# Mutating a nanobody against a Pseudomonas TIGR02391 family protein

Target, a TIGR02391 family protein from Pseudomonas: MIFGYIDLAVRFFDSPDLAISTAFRRLEDIVRDRIGVYDKSGSNLFKRAFEGDQSVLHWDDLDRGEQTGKSGLFVAVFLAYRNPRAHREMITDPSEAVREFMLINQLYILEALSIPRVNDVSV

Starting nanobody, numbered sequentially rather than by an antibody scheme: QVQLQESGGGLVQAGGSLRLSCAASGSIFSVLSMGWYRQAPGKQRELVAHSGRSGGANYADSVKGRFTISRDNAKNTVYLQMNSLKPEDTAVYYCNARILDRYGGATDYWGQGTQVTVSS

Predicted starting complex, target first:
Amino acid sequence: MIFGYIDLAVRFFDSPDLAISTAFRRLEDIVRDRIGVYDKSGSNLFKRAFEGDQSVLHWDDLDRGEQTGKSGLFVAVFLAYRNPRAHREMITDPSEAVREFMLINQLYILEALSIPRVNDVSV
Amino acid sequence: QVQLQESGGGLVQAGGSLRLSCAASGSIFSVLSMGWYRQAPGKQRELVAHSGRSGGANYADSVKGRFTISRDNAKNTVYLQMNSLKPEDTAVYYCNARILDRYGGATDYWGQGTQVTVSS
Repeated sequence: MIFGYIDLAVRFFDSPDLAISTAFRRLEDIVRDRIGVYDKSGSNLFKRAFEGDQSVLHWDDLDRGEQTGKSGLFVAVFLAYRNPRAHREMITDPSEAVREFMLINQLYILEALSIPRVNDVSV
Repeated sequence: QVQLQESGGGLVQAGGSLRLSCAASGSIFSVLSMGWYRQAPGKQRELVAHSGRSGGANYADSVKGRFTISRDNAKNTVYLQMNSLKPEDTAVYYCNARILDRYGGATDYWGQGTQVTVSS
């Protein structure tokens, strides 16, 4: 199932690189708006959202190692795939573009399943 | 379109109990998670209890041992059993659900809120 960007999936083969770039930007915006932290972007945003015991979001059914792995996936994918696209126009081979698009969709699934940390907030 | 309907709020004496219910209806492919938030006058809305897709439960420290969240997945309904209520539990309680539609969109929905007042 494709979460959060089915409209991009419908148009994917018309302009794969545009669909990929838009999917990255939309995910970043979704997370930024969800956690209310507007002074961060890229990997720093995802670290604030998901990384460590003080993260804003987490997955309540995962152990600590799984939390670390899944939070790290956001950071790694943005560093490896989104950042090069931010610096130059890219024309990606169609089969590679499909694999990259599905990798991004896995991040959308993880974001959708995440929940805010439950903290004691008396004030 | 999805609608959340809360019920079960009211006035209760300290030490008493209430059970809140919230039912989700409408265009629902899957309920990803459901939870309860509360907002006291002059304070920010805070998460009280949350039940994720696996059915695990998480609680704010201030309510652990007194409140129990549970779900009836067949009815897309979440409950909050509130025992040993204290005046500081007085707030409007809001149901939240993160719901997947059949086209893959995940959206947070909120109920209208139900007032809980705990008198001393």

Nothing was measured experimentally; all structures and binding effects are computational predictions.

## Asn58Ser

Asn58Ser appeared inconsequential for predicted binding. In CDR2, Asn58 had hydrogen-bonded to target Asp60, whereas the shorter serine only grazed target Val118, suggesting that this bond was dispensable. The starting nanobody remained the parent sequence.

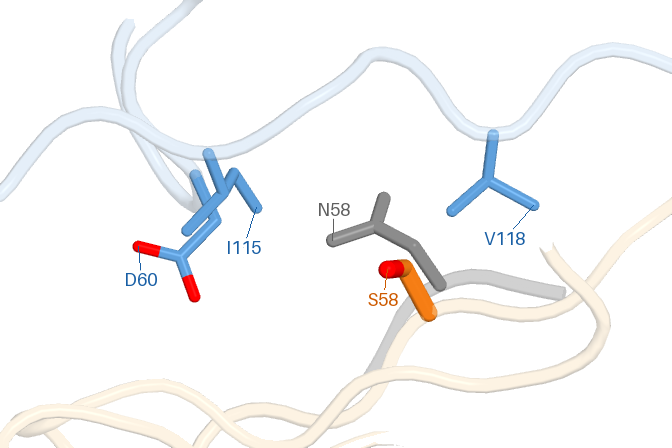
Asn58Ser with target Asp60, Ile115 and Val118; close-ups show the old side chain in gray, the new in orange and target residues in blue. Here and below, any dashes link polar atoms that lie close in one sampled model; some don't hold up in repeat predictions, and the text doesn't count them.

## Phe29Leu

Binding was evaluated for Phe29Leu, which neither helped nor hurt in the prediction. Neither hydrophobic side chain made lasting contact with the target from this CDR1 position, and Phe29 was kept.

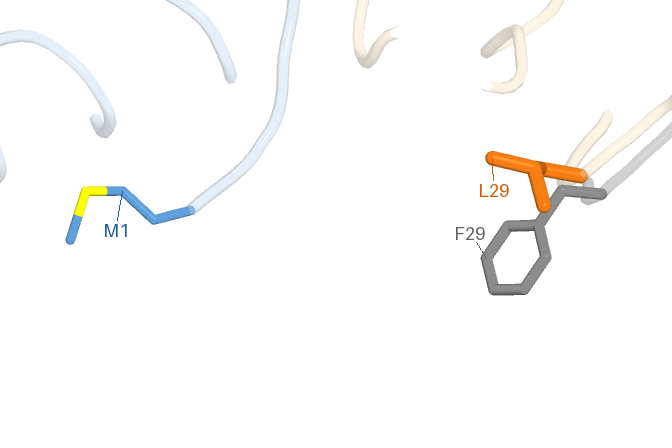
Phe29Leu with target Met1.

## Gly105Gln

Next came Gly105Gln, which tended to leave predicted binding alone. Both residues merely brushed target Gly4 from CDR3. Binder Ser54 gained a hydrogen bond to target Asp60 without evident benefit, and the parent sequence was unchanged.

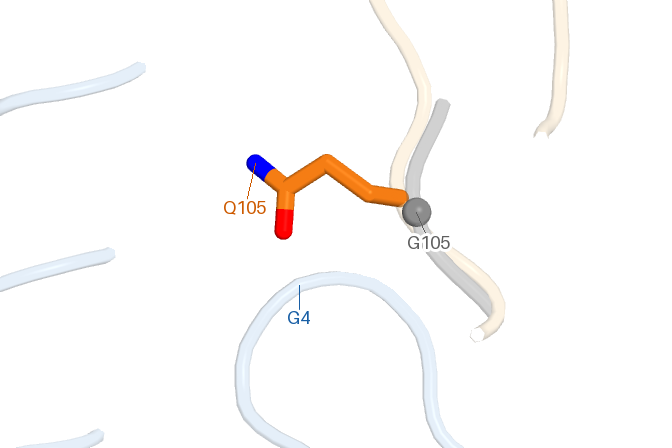
Gly105Gln with target Gly4.

## Tyr59His

With Tyr59His, the variant was predicted to bind more tightly than the parent sequence. This CDR2 residue made only glancing contact with target Val118 before and after, so the contacts did not explain the gain. His59 was carried forward.

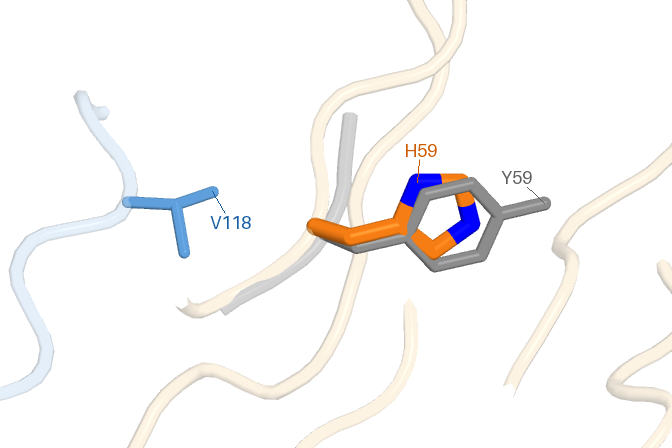
Tyr59His with target Val118.

## Ser54Asp

Ser54Asp appeared to make little difference to modelled binding. Ser54, in CDR2, had rested against target Asp61, but aspartate found no stable contact, perhaps because like charges repel.

The pose shifted: binder Tyr37 hydrogen-bonded to the backbone of target Pro116, binder Arg45 and target Asn119 formed a backbone hydrogen bond, and binder His50 met target Asp60. Binder Leu47 left target Pro116, and binder Gly52 lost its backbone hydrogen bond to target Asp60. These changes may have cancelled out, and Ser54 stayed.

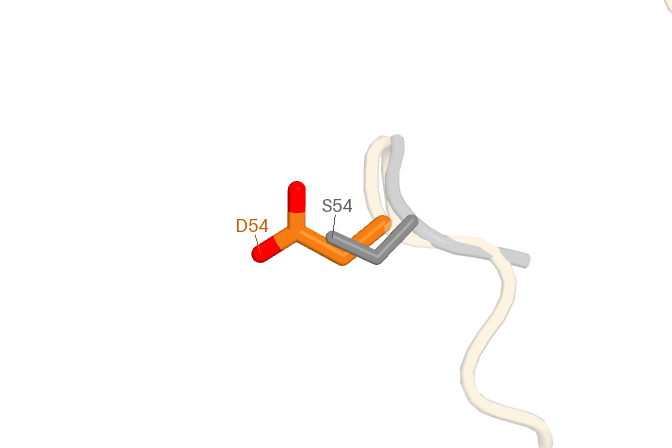
Ser54Asp, with the old binder overlaid on the new pose and no target residue near enough to draw.

## Gly105Asp

Evaluation of Gly105Asp predicted neither help nor harm to binding. Aspartate lightly touched target Tyr5 as well as Gly4. Like the glutamine variant, it suggested a tolerant position at the interface's edge, and it was not adopted.

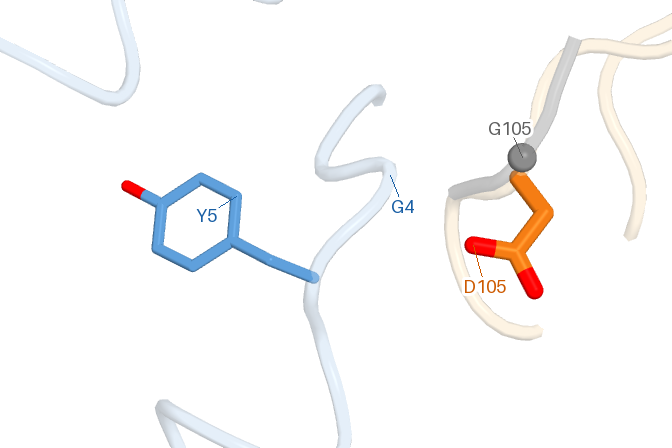
Gly105Asp with target Gly4 and Tyr5.

## Ser51His

The next mutation, Ser51His, worsened predicted binding. Either residue only skimmed target Asp60, but binder Leu47, Ser54 and Ala106 lost their packing against target Pro116, Asp61 and Ala112, respectively. The bulky ring may have disturbed CDR2 and the seating of the nanobody. Ser51 was retained.

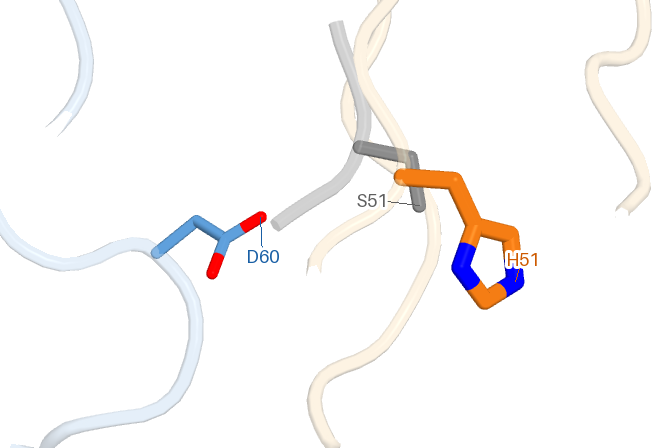
Ser51His with target Asp60.

## Ala57His

Ala57His gave a variant predicted to bind more loosely than the parent sequence. Neither residue consistently reached the target from CDR2, yet the pose moved. Binder His50 gained packing and a hydrogen bond with target Asp60, and binder Arg98 settled against target Ala112.

However, binder Leu47 came away from target Pro116 and Val118, and the backbone of binder Gly52 lost its bond to target Asp60. The added bulk probably acted indirectly, and the variant was dropped.

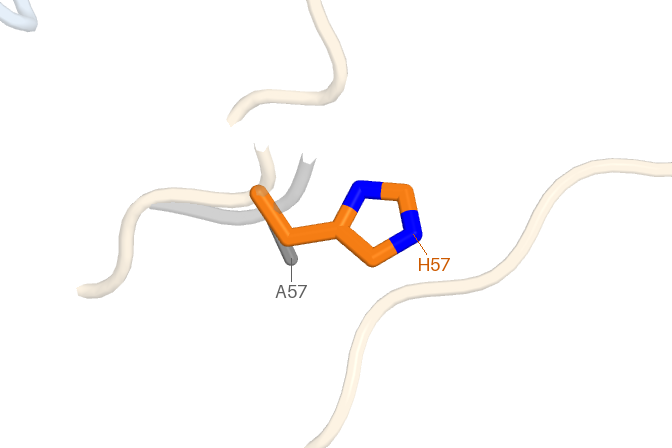
Ala57His, with the old binder overlaid on the new pose and no target residue near enough to draw.

## Gly104Ala

Gly104Ala appeared neutral for computed binding. Gly104, in CDR3, had shared a backbone hydrogen bond with target Gly4, which alanine only brushed. That bond seemed to contribute little, and the parent sequence stood.

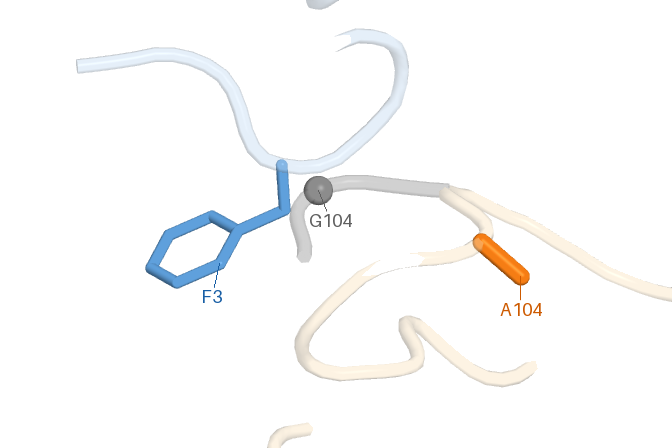
Gly104Ala with target Phe3, the old binder overlaid on the new pose.

## Leu100Phe

Binding was modelled for Leu100Phe, which neither helped nor hurt. Both side chains lay against target Phe3 from CDR3, so an aromatic ring apparently added nothing to leucine's hydrophobic contact. Leu100 was kept.

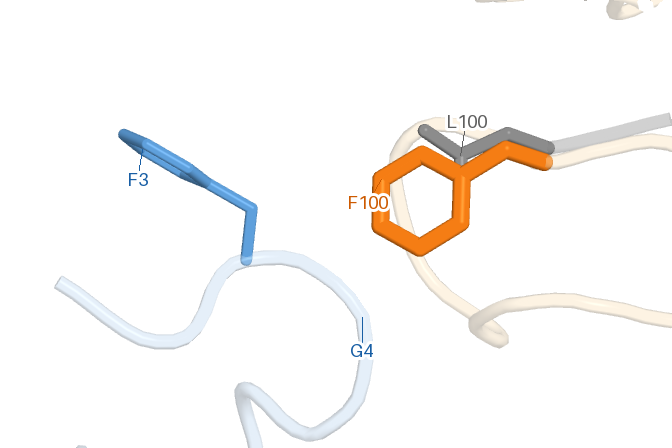
Leu100Phe with target Phe3 and Gly4.

## Arg98Glu

Then came Arg98Glu, which greatly worsened predicted binding. In CDR3, Arg98 had formed a salt bridge with target Glu111, hydrogen-bonded to the backbone of target Ala112, and packed against target Arg34 despite their shared positive charge.

With glutamate, the nanobody could not be placed reliably. Reversing the charge probably turned attraction to target Glu111 into repulsion while removing a hydrogen-bond donor. The mutation was rejected.

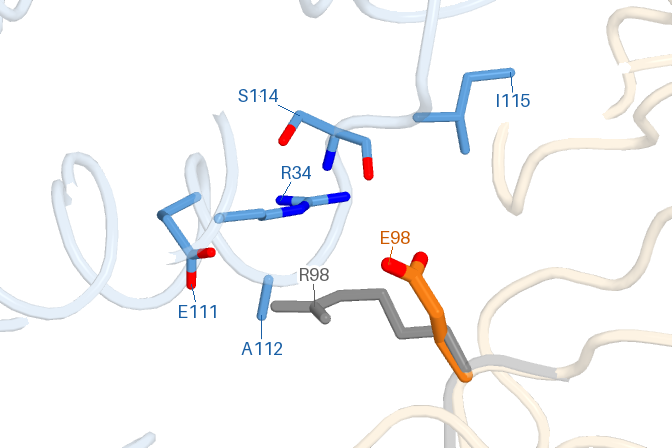
Arg98Glu overlaid on the earlier design's pose, with target Arg34, Glu111, Ala112, Ser114 and Ile115.

## Ala106Leu

The Ala106Leu variant was a looser predicted binder than the parent sequence. Both CDR3 residues sat against target Ala112. Binder Arg98 gained a hydrogen bond to the backbone of target Glu111, while binder Gly104 lost its bond to target Gly4. Since Gly104Ala had shed that bond harmlessly, crowding by leucine seemed a likelier cause. Ala106 stayed.

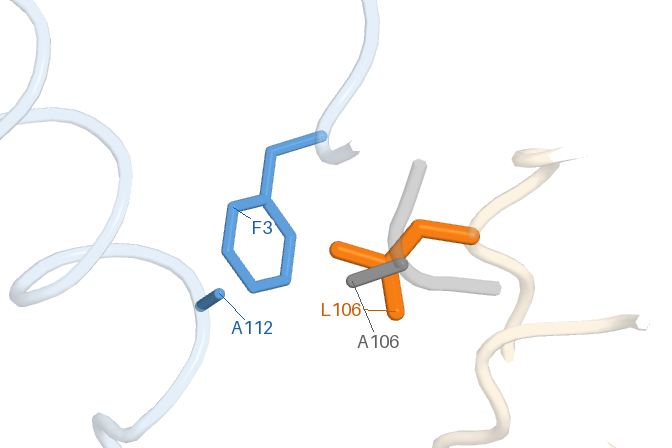
Ala106Leu with target Phe3 and Ala112.

## Leu32Asn

Leu32Asn appeared beneficial to predicted binding. Leu32, in CDR1, had leaned on target Ala112; asparagine instead packed against target Leu113 and hydrogen-bonded to its backbone. That residue ends a helix, where exposed carbonyls can welcome an amide donor, plausibly explaining the gain.

As the pose adjusted, binder Ser54 hydrogen-bonded to target Asp60, binder Asn58 met target Val118, and binder Arg98 bonded to the backbone of target Glu111. Binder Gly104 lost its bond to target Gly4. Asn32 joined His59 in the parent sequence.

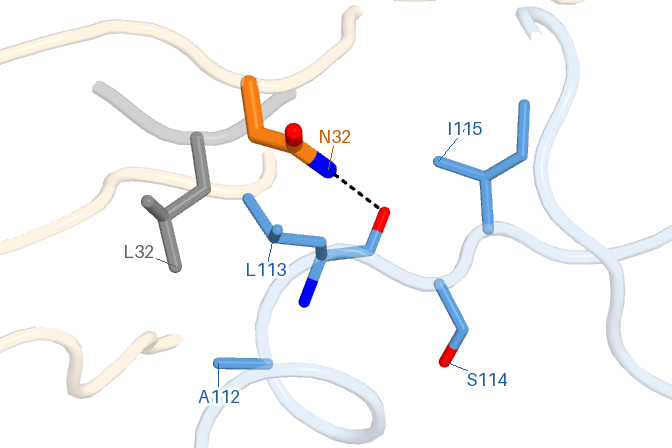
Leu32Asn with target Ala112, Leu113, Ser114 and Ile115.

## Ala106Gly

Ala106Gly tended to leave modelled binding as it was. Without the methyl group, contact with target Ala112 became marginal. Binder Tyr103 picked up packing against target Ile6, while binder Arg98 lost its bond to the backbone of target Glu111. The position seemed to tolerate shrinking better than enlargement, but alanine was retained.

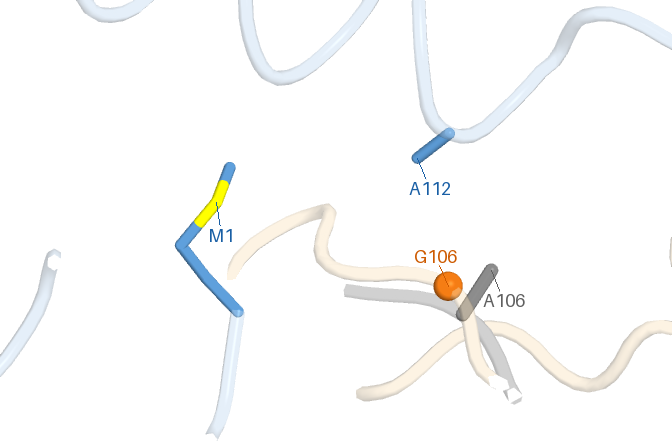
Ala106Gly with target Met1 and Ala112.

## Arg53Ser

With Arg53Ser, the variant was predicted to bind about as tightly as the parent sequence. The CDR2 arginine had only grazed target Asp60 and Leu113, so there was probably little to lose. Serine hydrogen-bonded to target Asp60 through its own backbone. The parent sequence kept Arg53.

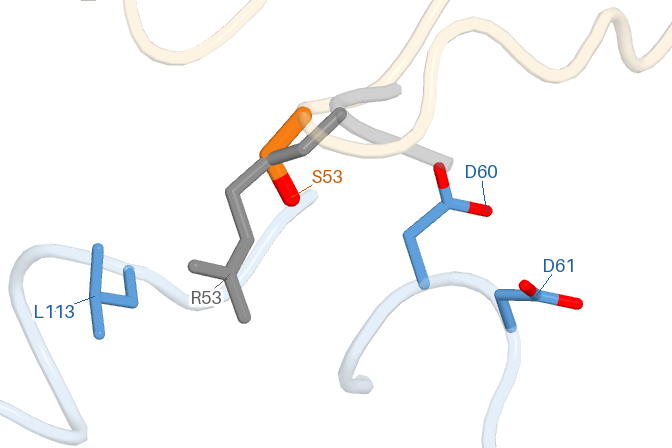
Arg53Ser with target Asp60, Asp61 and Leu113.

## Arg98Leu

Binding was evaluated for Arg98Leu, which hurt it severely in the prediction. No dependable binding arrangement emerged. Leucine could supply neither arginine's salt bridge to target Glu111 nor its hydrogen bonds to the backbones of target Glu111 and Ala112. Together with Arg98Glu, this suggested that losing arginine was damaging even without charge reversal. Arg98 remained.

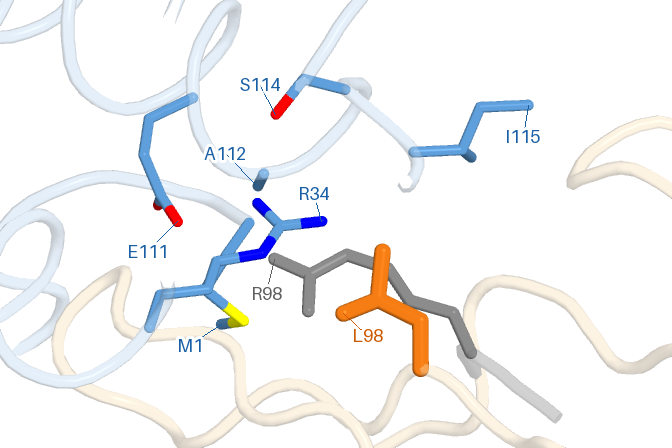
Arg98Leu with target Met1, Arg34, Glu111, Ala112, Ser114 and Ile115.

## His50Gln

Next was His50Gln, which greatly improved predicted binding. In CDR2, glutamine preserved histidine's packing against target Ile115 and added a hydrogen bond to the backbone of target Pro116. Its flexible amide may have reached a loop carbonyl that the rigid ring could not. Binder Ser54 also gained packing against target Asp60, and Gln50 was carried forward.

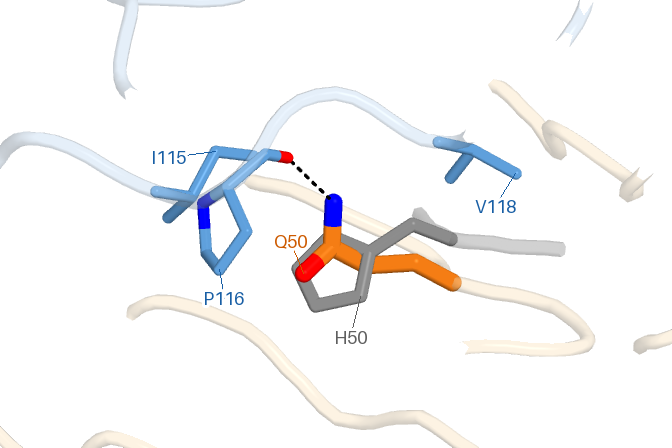
His50Gln with target Ile115, Pro116 and Val118.

## The resulting design

The best design combined Leu32Asn, His50Gln and Tyr59His. It was predicted to bind far better than the starting nanobody, although confidence in its modelled interface was moderate.

Final sequence: QVQLQESGGGLVQAGGSLRLSCAASGSIFSVNSMGWYRQAPGKQRELVAQSGRSGGANHADSVKGRFTISRDNAKNTVYLQMNSLKPEDTAVYYCNARILDRYGGATDYWGQGTQVTVSS

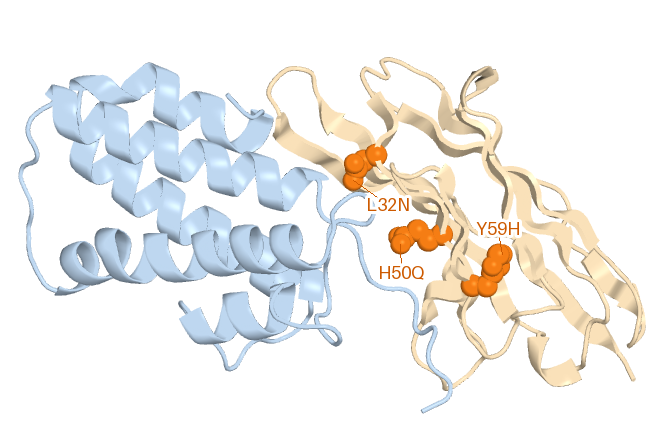
The whole final complex, with the target pale blue, the binder pale orange and side chains that differ from the start as orange spheres.

## What this target wants from a binder

The predictions favored a binder centered on the helix end and adjoining loop from target Glu111 to Val118. Binder position 98 called for arginine, whose long, positive side chain paired with target Glu111 and, in the final design, bonded to the backbones of target Glu111, Ala112 and Ser114. Amides that combined packing with hydrogen bonds to the target backbone were preferred at binder positions 32 (asparagine) and 50 (glutamine). Histidine was favored at 59 for unclear reasons.

Hydrophobic support came from binder Leu47 against target Val118, binder Leu100 against target Ala112 and Leu113, and the small binder Ala106 against target Ala112. Binder Arg53 and Ser54 engaged the acidic target Asp60 and Asp61, although the substitutions tried there changed little, as did those at binder positions 29, 58, 100, 104 and 105.

The predictions disfavored bulky replacements for small binder residues at 51 and 57 (histidine) and 106 (leucine), and above all the loss of Arg98.